# Side-chain replacements in a minibinder against a DinB family protein

A phenylalanine on a short strand marks the binding site of the target, a DinB family protein from Actinomycetes. Near it lie an acidic loop and helices bearing tryptophans, histidines and charged residues. All structures here are computed, and each reported effect rests on a prediction for the interface rather than a measurement.

Target sequence: MAHTSFERVAAVTTSHSERDVLEAFLDHFRETIANSLDGLDEQQARTRLVPSLTTPIGLVGHCTADERSWFQLVVEGRPEAELSGPRSSQDASWLVPDDTSVADVLAAYRTTCAESREIAARFDLDHEFAYEDGRFTLRWIYVHMIEELARHAGHADILREQITSG

Starting 80-residue binder: MSLEEEFEALKKEARKLKRKLGDNEEAAAAIFTVQYYRIRHDSSPLRGTPEAWRQLISVARSAIRELRKLLKEQKKEEKS

Co-folded model of the target and the binder:
């Protein structure tokens, strides 16, 4: 019951609301990322199986930074000093300190996602936001977030397979 | 100079050239291409590798070539 993200996607198969469809898929992948650590202990979540900084717990940290970068920084226009943590462009987004538990990372991720929903709710899909040298609609940001989370869910699946099959 | 520092210097040069072109759509596209490749780099599992930085540098150099071409064309039109 707590993991009914597929019900969200199923509920919108015939929806005429573009926003409802985009938000259902975005929230589905947010839940997929949050669940990617299910059943991993603290050591497993930090296992380095590739040369990059990518670990299961680091993927959740990085997805948290993706939320901050697009919704707090770009959509809300929050000054960088007031962000709730690292931006996705920083190595710190992948590096979860040893004294930050899996539970702490998940709580921060869920809190950040909730804040992203509140921020996004204030704007129409067609609203444009300036960031660096470009302009981005909320629609574009939603599609980009879906794309990014789907890719990272795939990365998490492969890492989890390696960790749990060995 | 690190590969990251080289990329940032090229990005600054591209921005400088774009400012000279004003509201040119092709110049805007050139700058956006650099920005989007950086966005993809930051989310890639391969981010920070020499190969990934070299790709970004190549994209930035290509954008600079395009911006210089556009500026040359603009100067010819301003003379006529």
């Amino acid at each position: 019951m707590a993991h009914t993200s597929f019900e969200r996607v199923a509920a919108v198969t015939t929806s005429h609301s573009e926003r409802d469809v985009l938000e259902a898929f975005l929230d589905h992948f947010r839940e997929t990322i949050a669940n990617s650590l299910d059943g991993l202990d603290e050591q497993q979540a930090r296992t380095r199986l590739v040369p990059s900084l990518t670990t299961p717990i680091g993927l959740v940290g990085h997805c948290t930074a993706d939320e901050r970068s697009w919704f707090q920084l770009v959509v809300e226009g929050r000054p960088e000093a007031e962000l709730s943590g690292p931006r996705s462009s920083q190595d710190a987004s992948w590096l979860v300190p040893d004294d930050t538990s899996v539970a702490d990372v998940l709580a921060a991720y869920r809190t950040t996602c909730a804040e992203s929903r509140e921020i996004a709710a204030r704007f129409d899909l067609d609203h444009e936001f300036a960031y660096e040298d470009g302009r981005f609609t909320l629609r574009w940001i939603y599609v980009h977030m879906i794309e990014e989370l789907a890719r990272h869910a795939g990365h998490a699946d492969i890492l989890r397979e390696q960790i749990t099959s060995g | 100079m690190s590969l990251e520092e080289e990329f940032e210097a090229l990005k600054k040069e591209a921005r400088k050239l774009k400012r000279k072109l004003g509201d040119n759509e092709e110049a805007a596209a050139a700058i956006f291409t650099v920005q989007y490749y950086r966005i993809r780099h930051d989310s890639s599992p391969l981010r920070g590798t020499p190969e990934a930085w070299r790709q970004l540098i190549s994209v930035a150099r290509s954008a600079i070539r395009e911006l210089r071409k556009l500026l040359k064309e603009q100067k010819k039109e301003e003379k006529s």

That phenylalanine is target F136, and it faces helix 2 of the binder. Each mutant carries replacements in the template, meaning the best binder so far, which changes only where stated.

## Helix 2 and the following loop

With A28Y and P45L, the predicted hold of the binder on the target tightens greatly. In helix 2, A28 has no stable contact, whereas Y28 lies against target G134 and R135 and hydrogen-bonds to the R135 backbone. In the loop, L45 keeps proline's contact with target H155 and adds T54. Either larger side chain could account for the gain, and this mutant becomes the template.

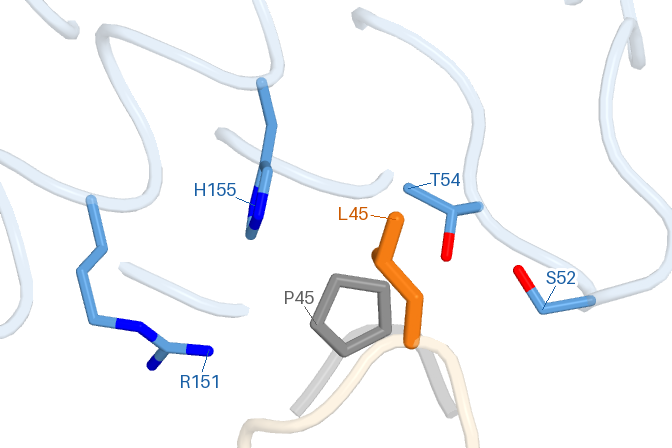
Binder P45L near target T54 and H155, with the old side chain gray, the new one orange and target residues blue. In every panel, a dashed line is a polar contact in that particular model; the description keeps to bonds found in a majority of the models.

R47A is a probable impairment. Binder R47 hydrogen-bonds to target T54 and rests against W94, while alanine keeps neither contact. Binder S43 also loses hydrogen bonds to target E148 and H152, so the arginine may help position the end of helix 2.

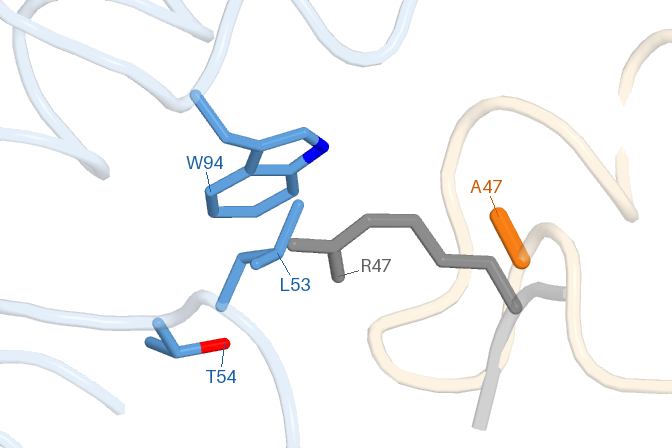
Binder R47A near target L53, T54 and W94.

In the model, Y28I with L45P seems to hurt binding severely. I28 loses tyrosine's contacts with target G134 and R135, and P45 only grazes the target where leucine sits against T54 and H155. Both recently gained footholds are given up together.

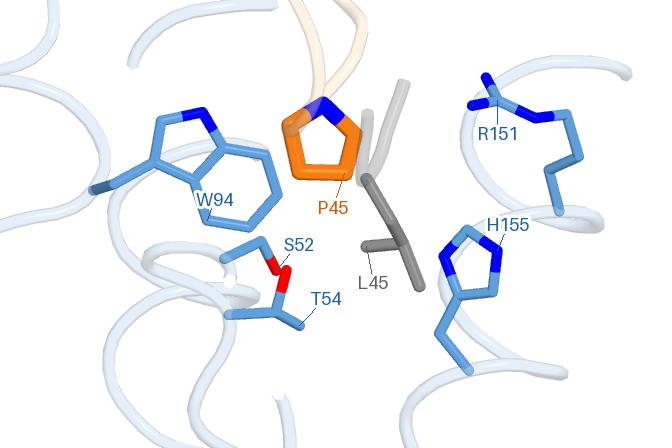
Binder L45P near target S52, T54, R151 and H155.

Our model suggests that Y28W with R40E hinders recognition of the target. W28 still covers target G134 and R135 but lacks the backbone hydrogen bond. In helix 2, R40 pairs with target E147 while lying near the like-charged R151; E40 pairs with R151 but lies near E147. Reversing the charge thus appears to trade one repulsion for another.

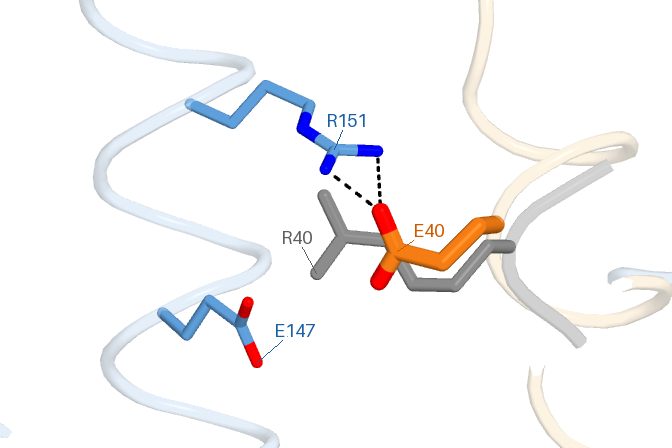
Binder R40E near target E147 and R151.

The model output for Y28F with L45P is greatly impaired binding. F28 keeps the ring contacts with target G134 and R135 but, having no hydroxyl, loses the hydrogen bond. P45 retains target H155 without T54. A ring at position 28 is apparently not enough when the hydroxyl and the leucine are both missing.

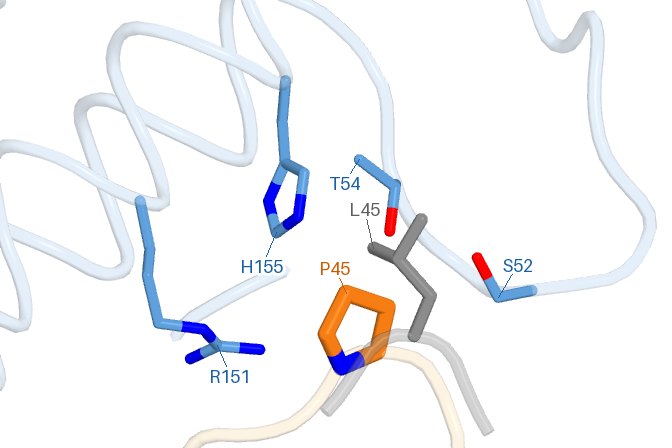
Binder L45P near target T54 and H155.

With R40V and L45F, the computed hold on the target loosens. V40 forfeits the salt bridge to target E147 and the contact with R151. F45 keeps target T54 and H155 and even reaches V50, which points to the lost arginine as a cause, although neither replacement is tested alone.

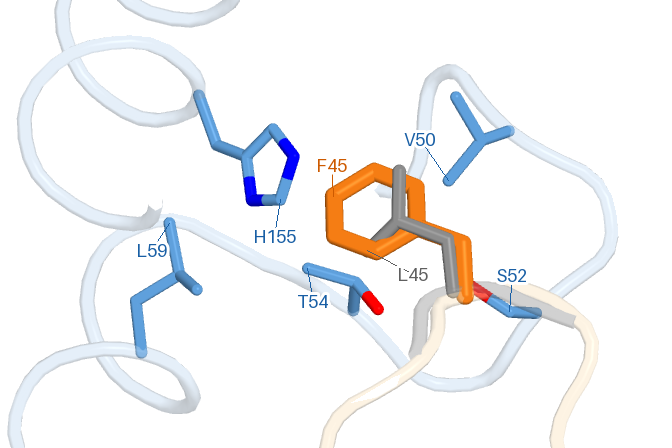
Binder L45F near target V50, T54 and H155.

Q35R with R47V is a probable large impairment. In the template, Q35 of helix 2 hydrogen-bonds to the target backbone at Y131, D133 and G134, and binder R47 engages target T54 and W94. The mutant cannot be placed reliably, so its contacts are unknown. Arginine may fit poorly where a compact amide can both donate and accept hydrogen bonds.

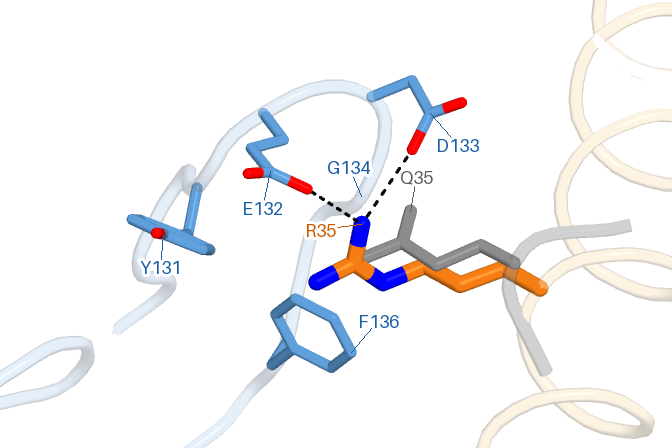
Binder Q35R near target Y131, D133 and G134.

Y36L with L45G seems to hurt modelled binding. In helix 2, L36 still meets target W140, as tyrosine does, but G45 loses H155 and only brushes S52 and T54. Glycine removes nonpolar surface and may also make the loop more flexible.

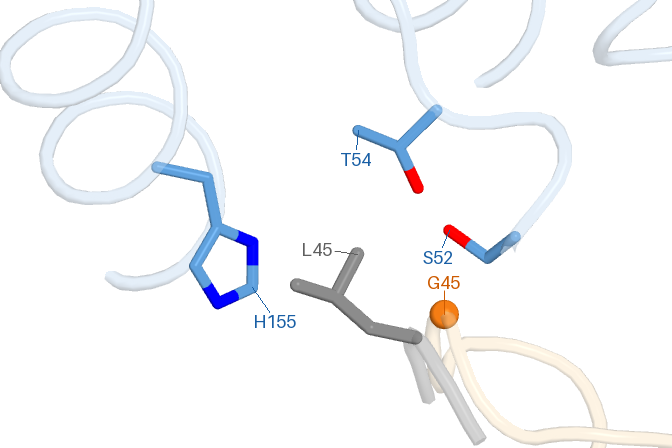
Binder L45G near target S52, T54 and H155.

## Helix 1 and the target's acidic loop

Our model suggests that K11Y enhances recognition of the target. In helix 1, lysine's salt bridge to target E132 gives way to a tyrosine that both hydrogen-bonds to E132 and lies against it. Binder R15 and R19 gain contacts with the same acidic loop, which apparently outweighs some losses along helix 2. This mutant becomes the template.

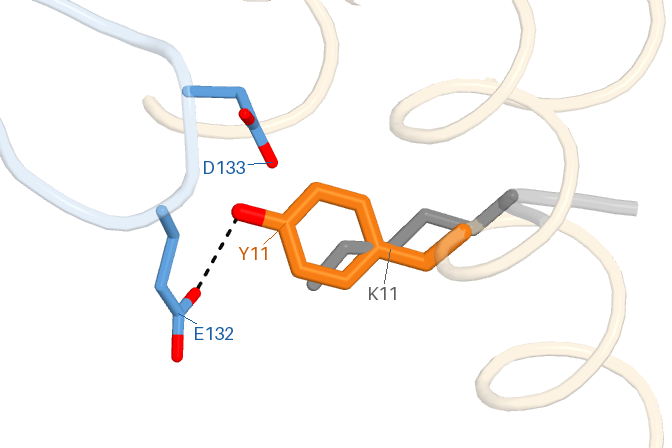
Binder K11Y near target E132 and D133.

For R15V with Y36Q, the model reports severely impaired binding. In helix 1, R15 forms a salt bridge with target D133 and a hydrogen bond to the E132 backbone, neither of which a valine side chain can make. Binder Y36 rests on target W140 and hydrogen-bonds to E147. No dependable arrangement emerges for the mutant, so the new contacts cannot be described.

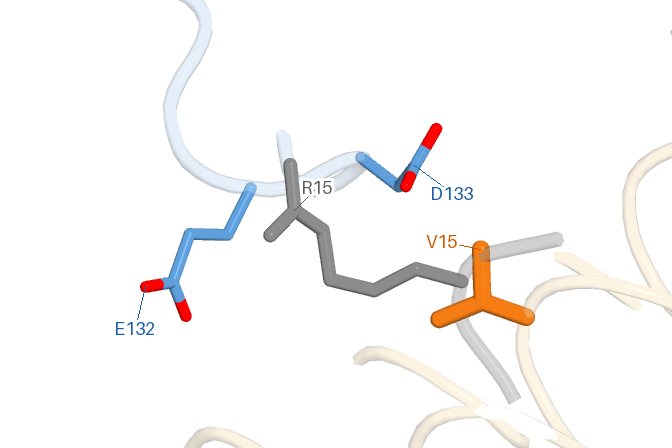
Binder R15V near target E132 and D133.

With Y11W and E25K, the predicted hold loosens sharply. W11 loses tyrosine's hydrogen bond and scarcely reaches target E132. In helix 2, E25 forms a salt bridge with target R135, whereas K25 finds no lasting partner, plausibly because it shares the arginine's charge.

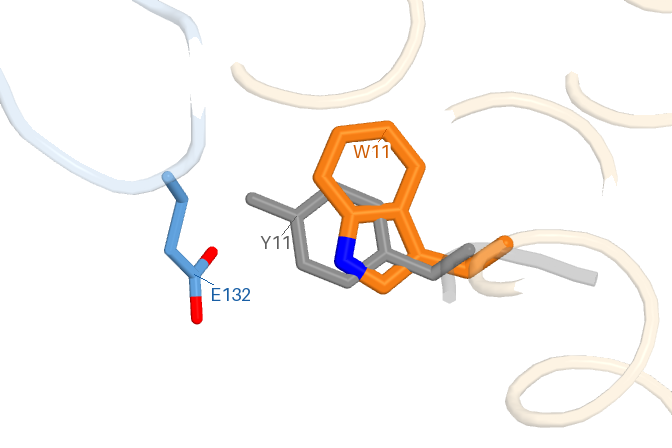
Binder Y11W near target E132.

## The aromatic patch and its margins

D42Y with L45I probably impairs the modelled interface. Late in helix 2, Y42 touches target S89 as aspartate does, and I45 keeps leucine's partners, target T54 and H155. The contacts do not explain the decline.

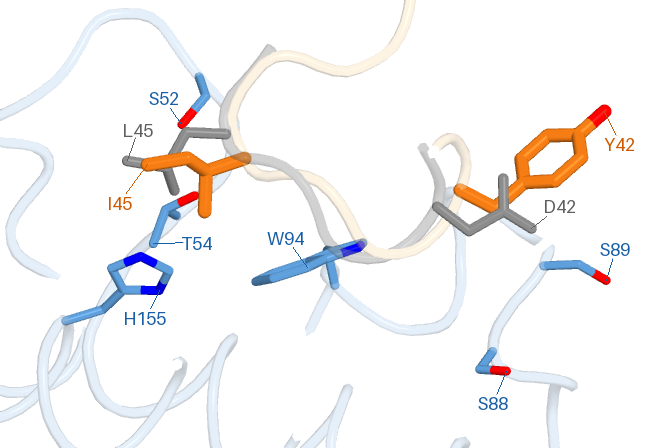
Binder D42Y and L45I near target T54, S89 and H155.

R15N with F32M seems to hurt predicted binding badly. The shorter, neutral N15 still touches target D133 but loses the salt bridge and the bond to the E132 backbone. In helix 2, F32 spans target F136 and W140, while M32 meets G134 and F136. Binder Y11 also loses its hydrogen bond, suggesting a wider loosening along the acidic loop.

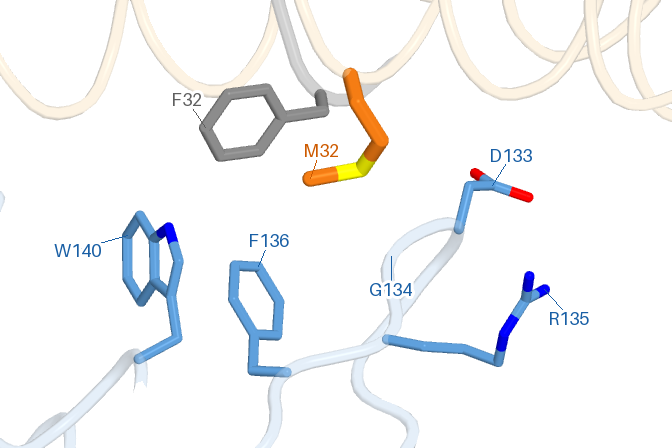
Binder F32M near target G134, F136 and W140.

Our model suggests that F32V with I39F enhances recognition. In helix 2, I39 touches only target W70, whereas F39 nestles among W70, Y131, F136, W140 and H144. The smaller V32 keeps target F136 and releases W140. A ring at position 39 plausibly fills this aromatic patch better, and both replacements enter the template.

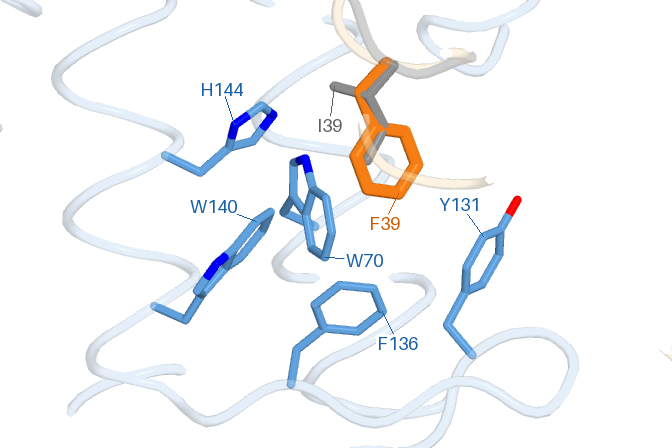
Binder I39F near target W70, Y131, F136, W140 and H144.

The model output for K18F is greatly impaired binding. In helix 1, K18 only skims target D133, and F18 presses against it. Binder R15 and Q35 meanwhile lose their hydrogen bonds to the backbone of target E132. A nonpolar ring beside the aspartate may disturb this polar network.

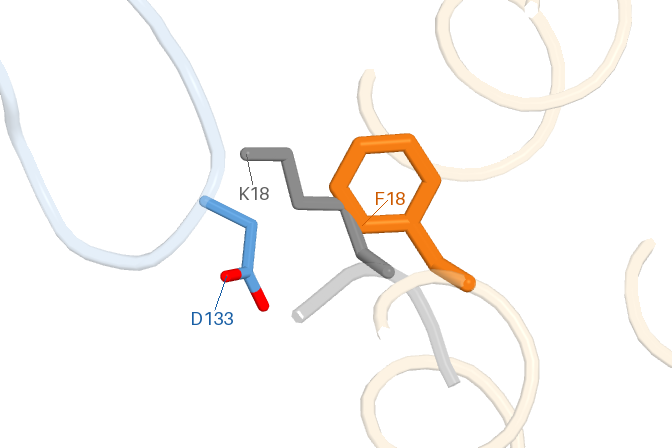
Binder K18F near target D133.

With D42H and S44W, the hold on the target is expected to loosen. H42 keeps the contact with target S89 and adds hydrogen bonds to its backbone and to W94. In the loop, W44 makes only glancing contact with target R151, like the serine it replaces. Binder Y28 loses contact with target D133, but the contacts offer no clear cause.

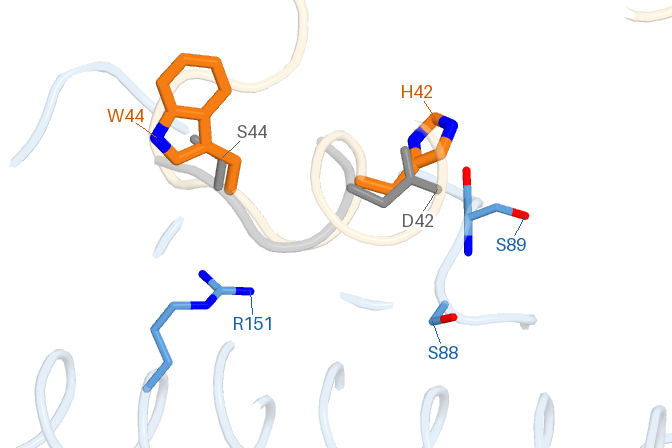
Binder D42H and S44W near target S88, S89 and R151.

K18Y with F39I is a probable impairment. Y18 leans on target D133, which lysine hardly touches, and binder R15 again loses its bond to the backbone of target E132. I39 keeps only W70 of the target's aromatic patch. Both replacements may contribute, although the decline is smaller than with K18F alone.

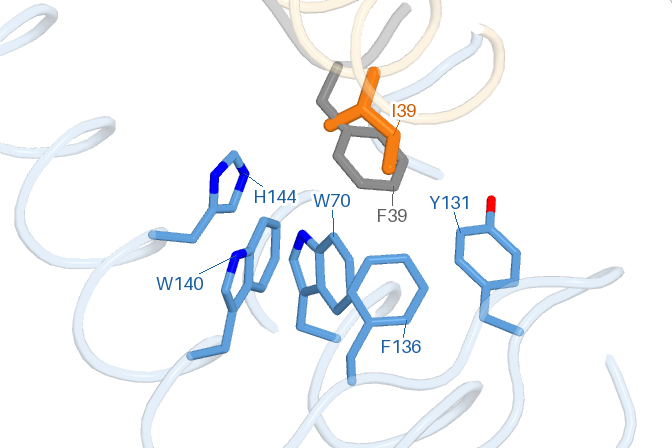
Binder F39I near target W70, Y131, F136, W140 and H144.

## The whole interface

The best design is the template established by F32V and I39F, which also carries K11Y, A28Y and P45L. It is predicted to bind far better than the starting binder, and its interface is modelled with confidence.

Final sequence: MSLEEEFEALYKEARKLKRKLGDNEEAYAAIVTVQYYRFRHDSSLLRGTPEAWRQLISVARSAIRELRKLLKEQKKEEKS

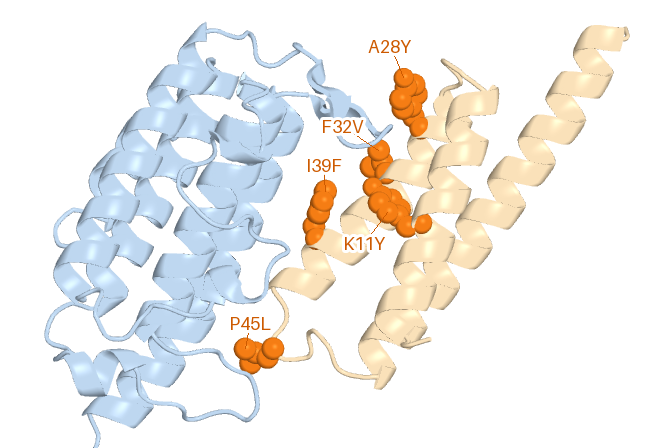
The final complex, with the target pale blue, the binder pale orange and side chains that differ from the start as orange spheres.

Along binder helix 2, the predictions favor phenylalanine at position 39 in the target's aromatic patch, accompanied by valine at 32 and tyrosine at 36. They also favor a tyrosine at 28 over target G134 and R135, and a glutamine at 35 to hydrogen-bond with the target backbone. Opposite target E132 and D133, helix 1 does best with hydrogen-bond donors and positive charge, supplied by Y11 and R15. At the other end of the interface, the preferred residues are arginine at 40 for target E147, leucine at 45 for target T54 and H155, and arginine at 47 for target T54 and W94.

Single replacements argue most directly against phenylalanine at binder position 18 and alanine at 47. Paired replacements, whose effects are harder to assign, also disfavor proline or glycine at 45, removal of the arginine at 15 or 40, and charge reversal at 25. Added bulk alone earns no predicted benefit, and several mutants gain contacts yet fare worse.